# Mutating a minibinder against Ambispora 11849_t:CDS:1

The target is 11849_t:CDS:1 from Ambispora, possibly a single domain of it.

Target sequence: MVIAMPMPTPEPKKKKKPASHSGDGTFFDPGLGACGTTANDNSMIVALAAPDFDPSTPNGNPNKNSLCGKRVRIFRNEKSVDAIVQDRCPPCKSGDIDMSPAVFKHIANPSEGRILVSWQYI

Starting binder sequence: QSLTPEERLEKQLRRLAKRLEVKDEEEFVRELKRFIEEVRRNPKESSGAKIVLGGYTFEVLSVEVVNGKVVYMTVLIPGAGHVHFYLQ

The two are predicted to dock like this:
Amino acid sequence: MVIAMPMPTPEPKKKKKPASHSGDGTFFDPGLGACGTTANDNSMIVALAAPDFDPSTPNGNPNKNSLCGKRVRIFRNEKSVDAIVQDRCPPCKSGDIDMSPAVFKHIANPSEGRILVSWQYI
Amino acid sequence: QSLTPEERLEKQLRRLAKRLEVKDEEEFVRELKRFIEEVRRNPKESSGAKIVLGGYTFEVLSVEVVNGKVVYMTVLIPGAGHVHFYLQ
């Protein structure tokens, strides 16, 4: 049996990435995080917004959240940086991402404070 | 890993004091502990509360309470980012 591949059709001018997230990028002082690990300013980690993190927390134990240890790629303009989910950001809105200082410095100057980013799991 | 919540908070506050290069680490830690205890006693009245310590403003952005106890507290330090306090 021959399985025919569909003919490609001309694409519209743009195509939205599936599972992409967007929001405000900020930074925080790492320490003991919701995933139960301890980090510092040089750790390449992020805190996800509580509404994005909490649905994956089993039985109220954030250390067991299945997003802990997941990799993300964060985009700002022409820059990107990869990081590991290790924490939870309670005041953040869905799509926001709170970065360790090391992660934030890859795509912004700390004096900017709050930037617009997109990100995805990788 | 075997630290009590109080020992964890103490370690976190001292590390923060060093990161911010405060002049009097002991005063900073003591006064910030007092502020956190005030939030723990009156969590509903604490959102938006501010204190100035070590030349920095700390603004409470959120306080999460579970079973009558404050579990999480997040502050913003303008120019220095967020700090997430896990208090259990």

All structures and outcomes here are computed, and none is measured by experiment.

## Trial 1

Is the p.Leu61Trp variant predicted to outperform the starting binder, our first incumbent?

Prediction: No, it underperforms badly. Leu61, on the binder's second strand, rests against target Pro91. With tryptophan there, no reliable bound arrangement emerges, perhaps because the large, rigid indole cannot fit where leucine does.

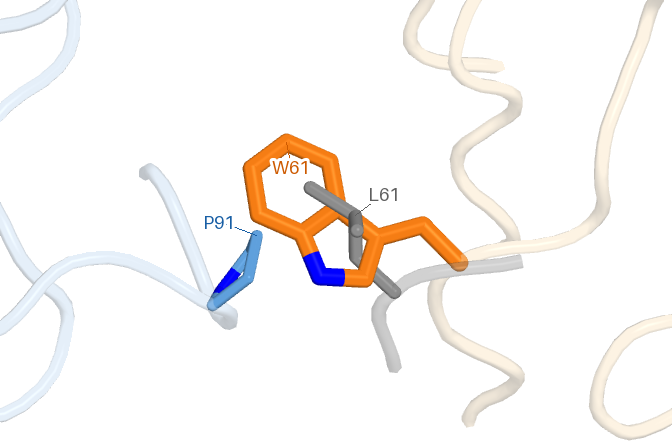
p.Leu61Trp beside target Pro91, with the old side chain gray, the new one orange and target residues blue. Here and below, any dashes link polar atoms that lie close in one sampled model; some don't hold up in repeat predictions, and the text doesn't count them.

## Trial 2

Does p.Arg15Gln + p.His82Ser give better predicted affinity than the incumbent has?

Prediction: No, far poorer affinity. Arg15, on the binder's first helix, forms a salt bridge with target Asp29 and a hydrogen bond to the Pro30 backbone. His82, on the fourth strand, lies against target Thr26, Phe28 and Asp98, hydrogen-bonds to Asp98, and pairs backbone to backbone with Phe27 and Asp29. The variant cannot be placed with confidence. Glutamine lacks the charge and serine the ring, so either could be responsible.

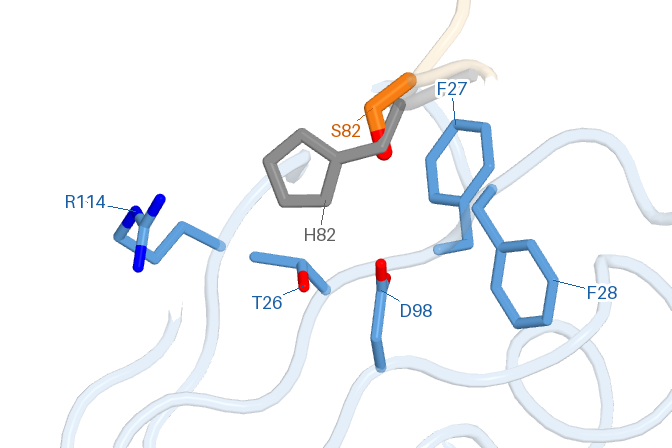
p.His82Ser with target Thr26, Phe27, Phe28, Asp98 and Arg114.

## Trial 3

Tighter or looser modelled binding after p.Leu61Phe?

Prediction: Much looser. A smaller aromatic also fails to replace binder Leu61 against target Pro91, leaving the docking uncertain. Rings often stack well on proline, but this spot seems to suit leucine's more adaptable shape.

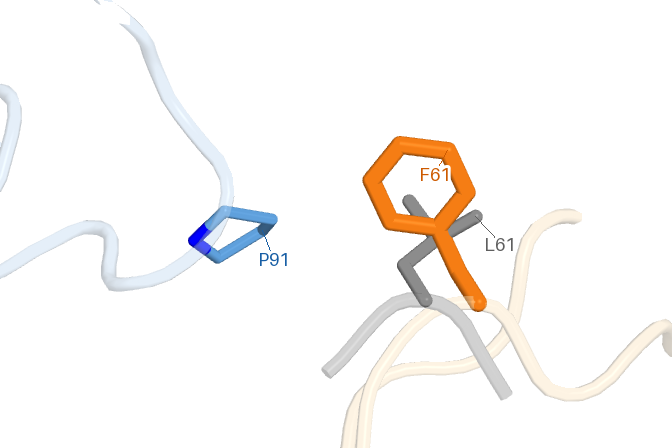
p.Leu61Phe beside target Pro91.

## Trial 4

With p.Leu16Arg + p.Ser62His in the binder, would the modelled complex be more or less stable?

Prediction: Far less stable. Binder Leu16, on the first helix, only grazes target Asp29, while Ser62, on the second strand, sits against Pro91. No dependable complex is found. Arginine might disturb the helix's packing or histidine might crowd the proline, and the two effects cannot be separated.

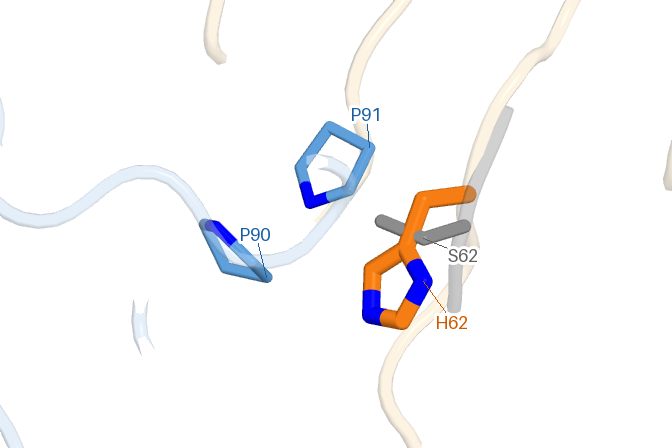
p.Ser62His near target Pro90 and Pro91.

## Trial 5

Is p.His84Phe expected to be harmful or helpful?

Prediction: Helpful, apparently, and this variant becomes the incumbent. His84, on the binder's fourth strand, touches target Phe28 and Cys89 and hydrogen-bonds to Asp98. Phenylalanine gives up that bond, keeps Phe28 and Cys89, and also reaches Ala47, Asp87 and Pro90. Elsewhere, binder Tyr72 loses its contact with target Arg88. A nonpolar ring filling this largely hydrophobic patch seems worth more than the hydrogen bond.

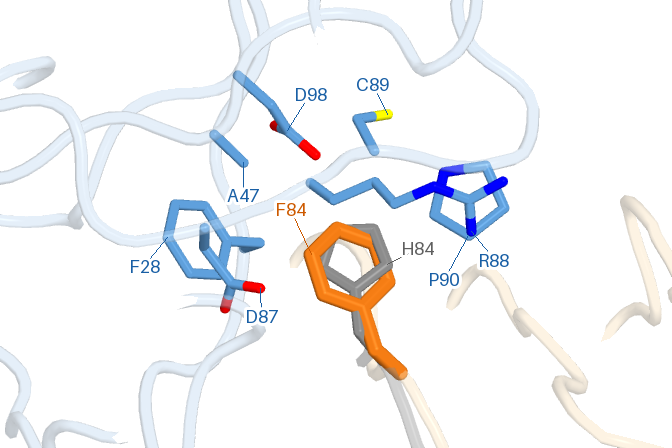
p.His84Phe among target Phe28, Ala47, Asp87, Arg88, Cys89, Pro90 and Asp98.

## Trial 6

Suppose p.Arg15His + p.Arg19Asn were introduced. What would happen to predicted binding?

Prediction: It would probably weaken sharply. These binder arginines lie a helical turn apart. Both form salt bridges with target Asp29, and Arg19 also pairs with Asp41. Their replacements are shorter and largely uncharged, which plausibly explains why the variant finds no convincing position, though neither mutation can be singled out.

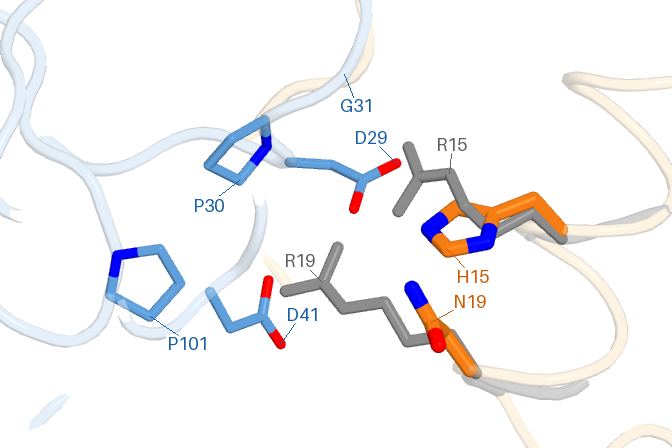
p.Arg15His + p.Arg19Asn laid onto the earlier design's pose, near target Asp29, Pro30 and Asp41.

## Trial 7

Is the p.Arg19Ser variant predicted to outperform the incumbent at binding?

Prediction: No, it underperforms by a wide margin. Changing binder Arg19 alone is enough to make the placement unreliable. Serine has neither the reach nor the charge to bridge target Asp29 and Asp41, suggesting that this acidic pair needs a positive partner.

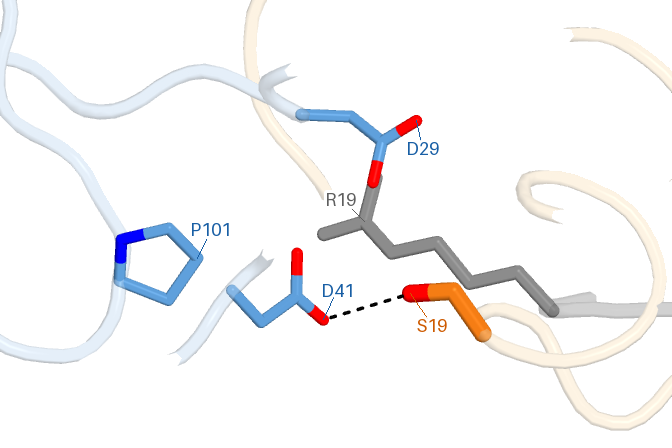
p.Arg19Ser with target Asp29, Asp41 and Pro101.

## Trial 8

Does p.Ala80Val give this binder better predicted affinity than the incumbent has?

Prediction: No, much poorer affinity. Ala80, on the binder's fourth strand, just brushes target Phe27, yet valine leaves no trustworthy complex. So faint a contact does not explain the loss. Branching right beside the backbone may be awkward here.

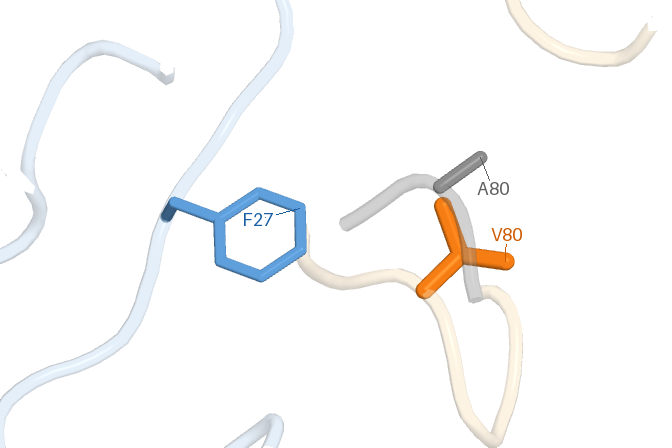
p.Ala80Val beside target Phe27.

## Trial 9

Tighter or looser modelled binding after p.Arg15Ser?

Prediction: Far looser. Serine is too short and neutral to reproduce binder Arg15's salt bridge to target Asp29, and is unlikely to reach the Pro30 backbone. The docking becomes uncertain even with Arg19 intact, so one helix charge apparently cannot cover for the other.

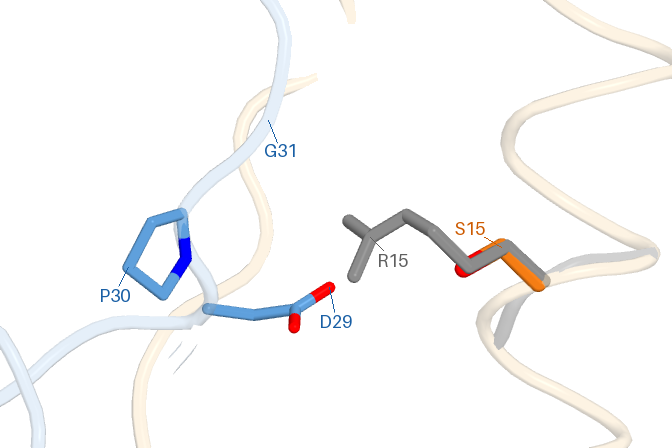
p.Arg15Ser laid onto the earlier design's pose, near target Asp29, Pro30 and Gly31.

## Trial 10

With p.Val83Ile + p.Phe84Leu in the binder, would the modelled complex be more or less stable?

Prediction: Much less stable. On the binder's fourth strand, Val83 skims target Asp29, while Phe84 covers the patch around Phe28, Cys89 and Pro90. The variant has no well-defined bound position. Losing the broad ring is a plausible cause, but the extra bulk of isoleucine could also contribute.

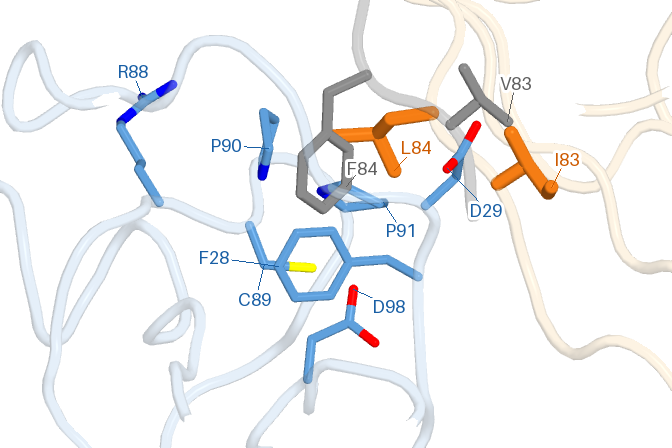
p.Val83Ile + p.Phe84Leu near target Phe28, Asp29, Cys89 and Pro90.

## Trial 11

Is p.Lys11Arg + p.His82Arg expected to be harmful or helpful?

Prediction: Very harmful, apparently. Lys11, on the binder's first helix, has no lasting target contact, whereas His82 nestles against target Thr26, Phe28 and Asp98. Arginine could in principle pair with Asp98, yet no credible complex results. Suspicion falls on the loss of histidine's compact ring, although that change is not tested alone.

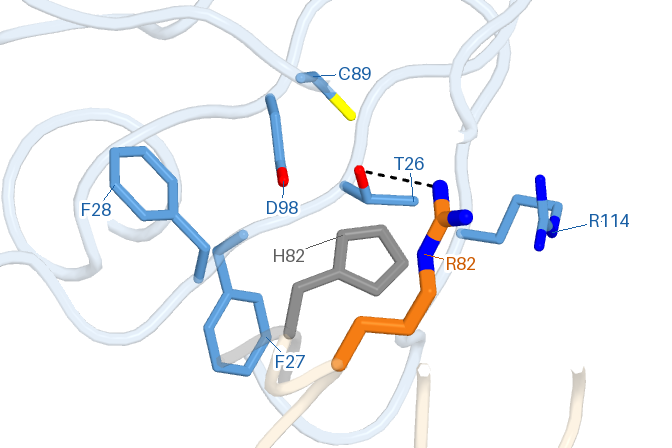
p.His82Arg with target Thr26, Phe27, Phe28, Asp98 and Arg114.

## Trial 12

Suppose p.Glu64Arg were introduced. What would happen to predicted binding?

Prediction: It would probably weaken greatly. Glu64, on the binder's second strand, forms a salt bridge with target Arg88. Reversing the charge likely turns attraction into repulsion, and the binder no longer docks convincingly.

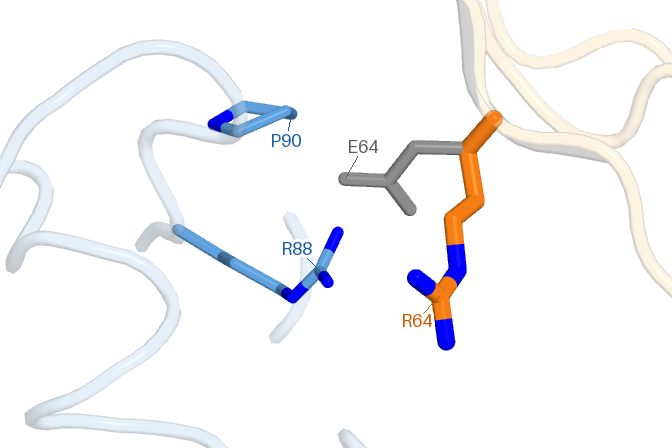
p.Glu64Arg laid onto the earlier design's pose, near target Arg88 and Pro90.

## Trial 13

Is the p.Ser62Val variant predicted to outperform the incumbent at binding?

Prediction: No, they perform about alike, so the incumbent stays. Binder Ser62 touches target Pro91, and valine extends that contact to Pro90. Binder His82 gains contact with target Pro91 and binder Tyr86 with Gly33, while binder Tyr72 loses Pro90. A small nonpolar side chain seems to fit, but it may redistribute packing more than improve it.

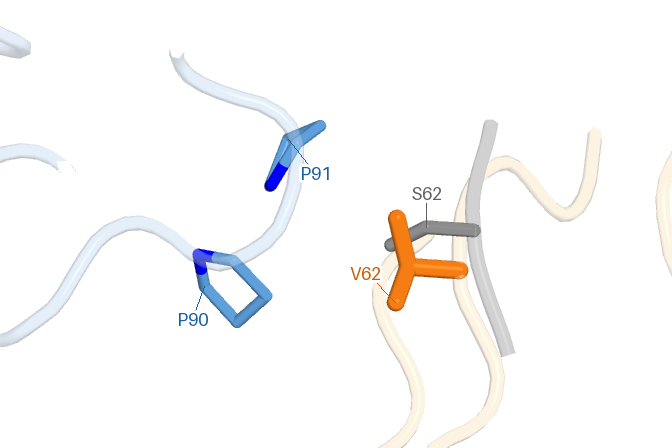
p.Ser62Val beside target Pro90 and Pro91.

## Trial 14

Does p.Arg15Leu give this binder better predicted affinity than the incumbent has?

Prediction: No, far poorer affinity. Leucine suits a helix, but its side chain can neither pair with target Asp29 nor hydrogen-bond to the Pro30 backbone as binder Arg15 does. The placement again becomes doubtful, suggesting that hydrophobic bulk cannot stand in for arginine's charged tip.

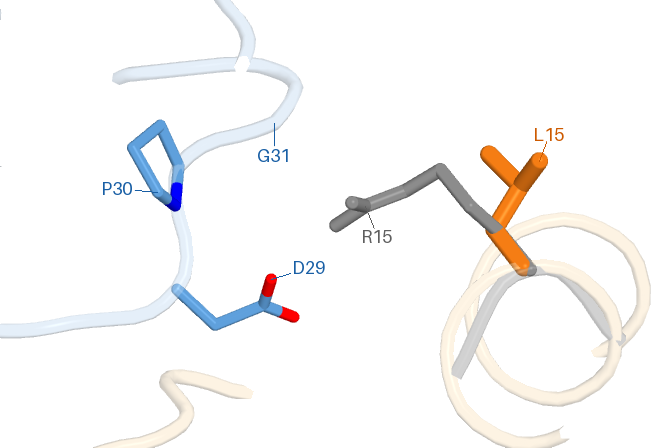
p.Arg15Leu laid onto the earlier design's pose, near target Asp29, Pro30 and Gly31.

## Trial 15

Tighter or looser modelled binding after p.Ser62Trp?

Prediction: Much looser. Replacing binder Ser62 with tryptophan beside target Pro91 yields no reliable complex. Since serine and valine both fit, the likely problem is a shortage of room next to the target's prolines.

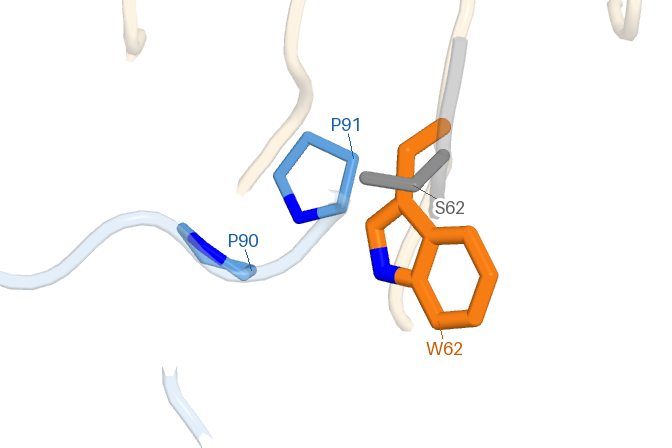
p.Ser62Trp beside target Pro90 and Pro91.

## Trial 16

With p.Ala80Leu + p.Tyr86Gln in the binder, would the modelled complex be more or less stable?

Prediction: More stable, and both mutations pass into the new incumbent. Where binder Ala80 grazes only target Phe27, leucine also brushes Phe28 and Asp29. Further along the fourth strand, position 86 has no steady target contact in either design, and binder Arg19 stops packing against Asp29 while keeping its salt bridges. Leucine branches farther from the backbone than valine and may fit better for that reason. Still, these light contacts hardly explain the gain, and neither mutation can take the credit alone.

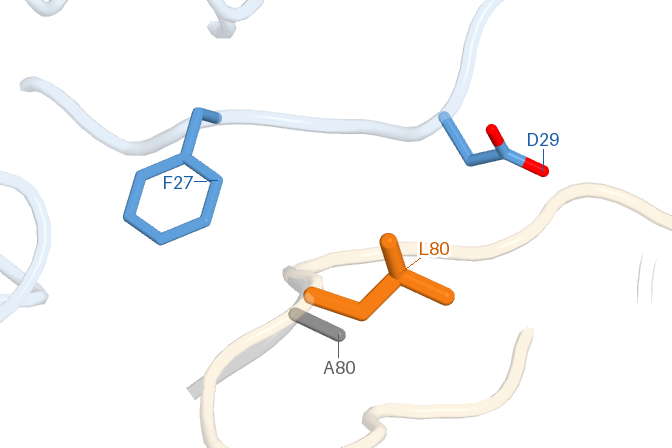
p.Ala80Leu near target Phe27 and Asp29.

## Trial 17

Is p.Phe84Met expected to be harmful or helpful?

Prediction: Harmful, apparently. Binder Phe84 contacts target Phe28, Ala47, Asp87, Cys89 and Pro90, whereas methionine retains only Phe28. Being hydrophobic seems insufficient: a slender, flexible chain does not cover this patch as a flat ring does.

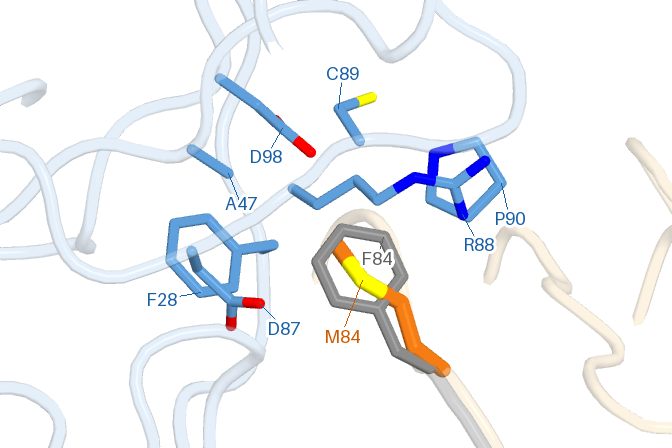
p.Phe84Met among target Phe28, Ala47, Asp87, Arg88, Cys89, Pro90 and Asp98.

## Trial 18

Suppose p.Arg15Gln + p.Leu80Val were introduced. What would happen to predicted binding?

Prediction: It would probably weaken a great deal. Binder Gln15 makes no steady target contact, so the links to target Asp29 and Pro30 disappear. Val80 brushes Phe27, Phe28 and Asp29 much as leucine does. The contacts point to position 15, but valine at 80 also fares badly alone in trial 8, so both may contribute.

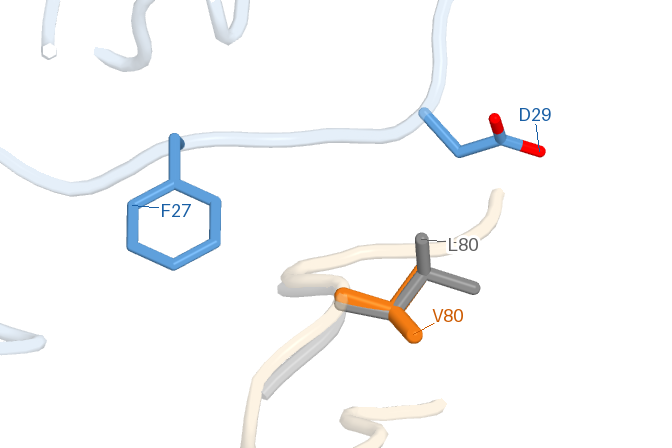
p.Leu80Val near target Phe27 and Asp29.

## Trial 19

Is the p.Arg19Lys variant predicted to outperform the incumbent at binding?

Prediction: Yes, it outperforms and becomes the incumbent. Binder Lys19 keeps arginine's salt bridges to target Asp29 and Asp41. This supports the idea that the site needs a long, positively charged side chain, but the unchanged contacts do not explain lysine's advantage.

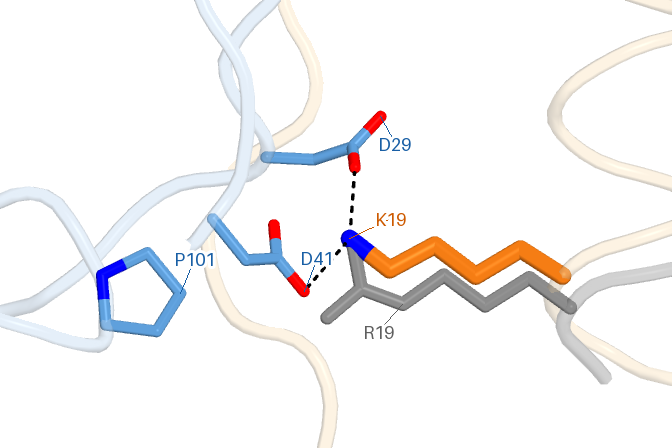
p.Arg19Lys with target Asp29, Asp41 and Pro101.

## The resulting design

The best design overall carries p.Arg19Lys + p.Ala80Leu + p.His84Phe + p.Tyr86Gln. It is predicted to bind far better than the starting binder, and its interface is modelled with confidence.

Final binder sequence: QSLTPEERLEKQLRRLAKKLEVKDEEEFVRELKRFIEEVRRNPKESSGAKIVLGGYTFEVLSVEVVNGKVVYMTVLIPGLGHVFFQLQ

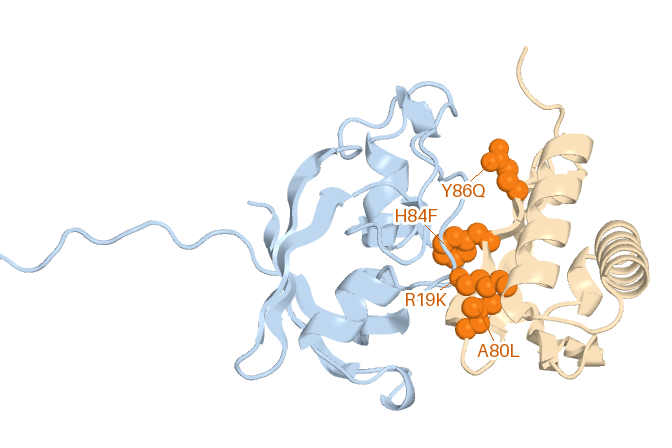
The whole final complex, with the target pale blue, the binder pale orange and side chains that differ from the start as orange spheres.

## What this target wants from a binder

The predictions favor positive charge on the first helix, facing the target's acidic loop residues. Binder Arg15 engages Asp29 and the Pro30 backbone, while position 19 bridges Asp29 and Asp41, with lysine preferred to arginine. Every variant that gives up either charge fares far worse. Opposite target Arg88, the predictions favor keeping binder Glu64 and avoiding a charge reversal.

On the fourth strand, they favor phenylalanine at 84, spread over target Phe28, Ala47 and the stretch from Asp87 to Pro90, ahead of histidine or methionine. His82 appears worth keeping for its packing and its hydrogen bond to target Asp98, with its backbone paired to Phe27 and Asp29, though it is only ever replaced alongside another mutation. Position 80 accepts leucine, which lies against target Asp29 in the final model, but valine is best avoided. Leucine's benefit remains entangled with that of Gln86.

Around target Pro91, where binder Leu61, Ser62 and Thr74 sit, the predictions favor modest side chains: leucine at 61, serine or valine at 62, and no bulky aromatic ring at either.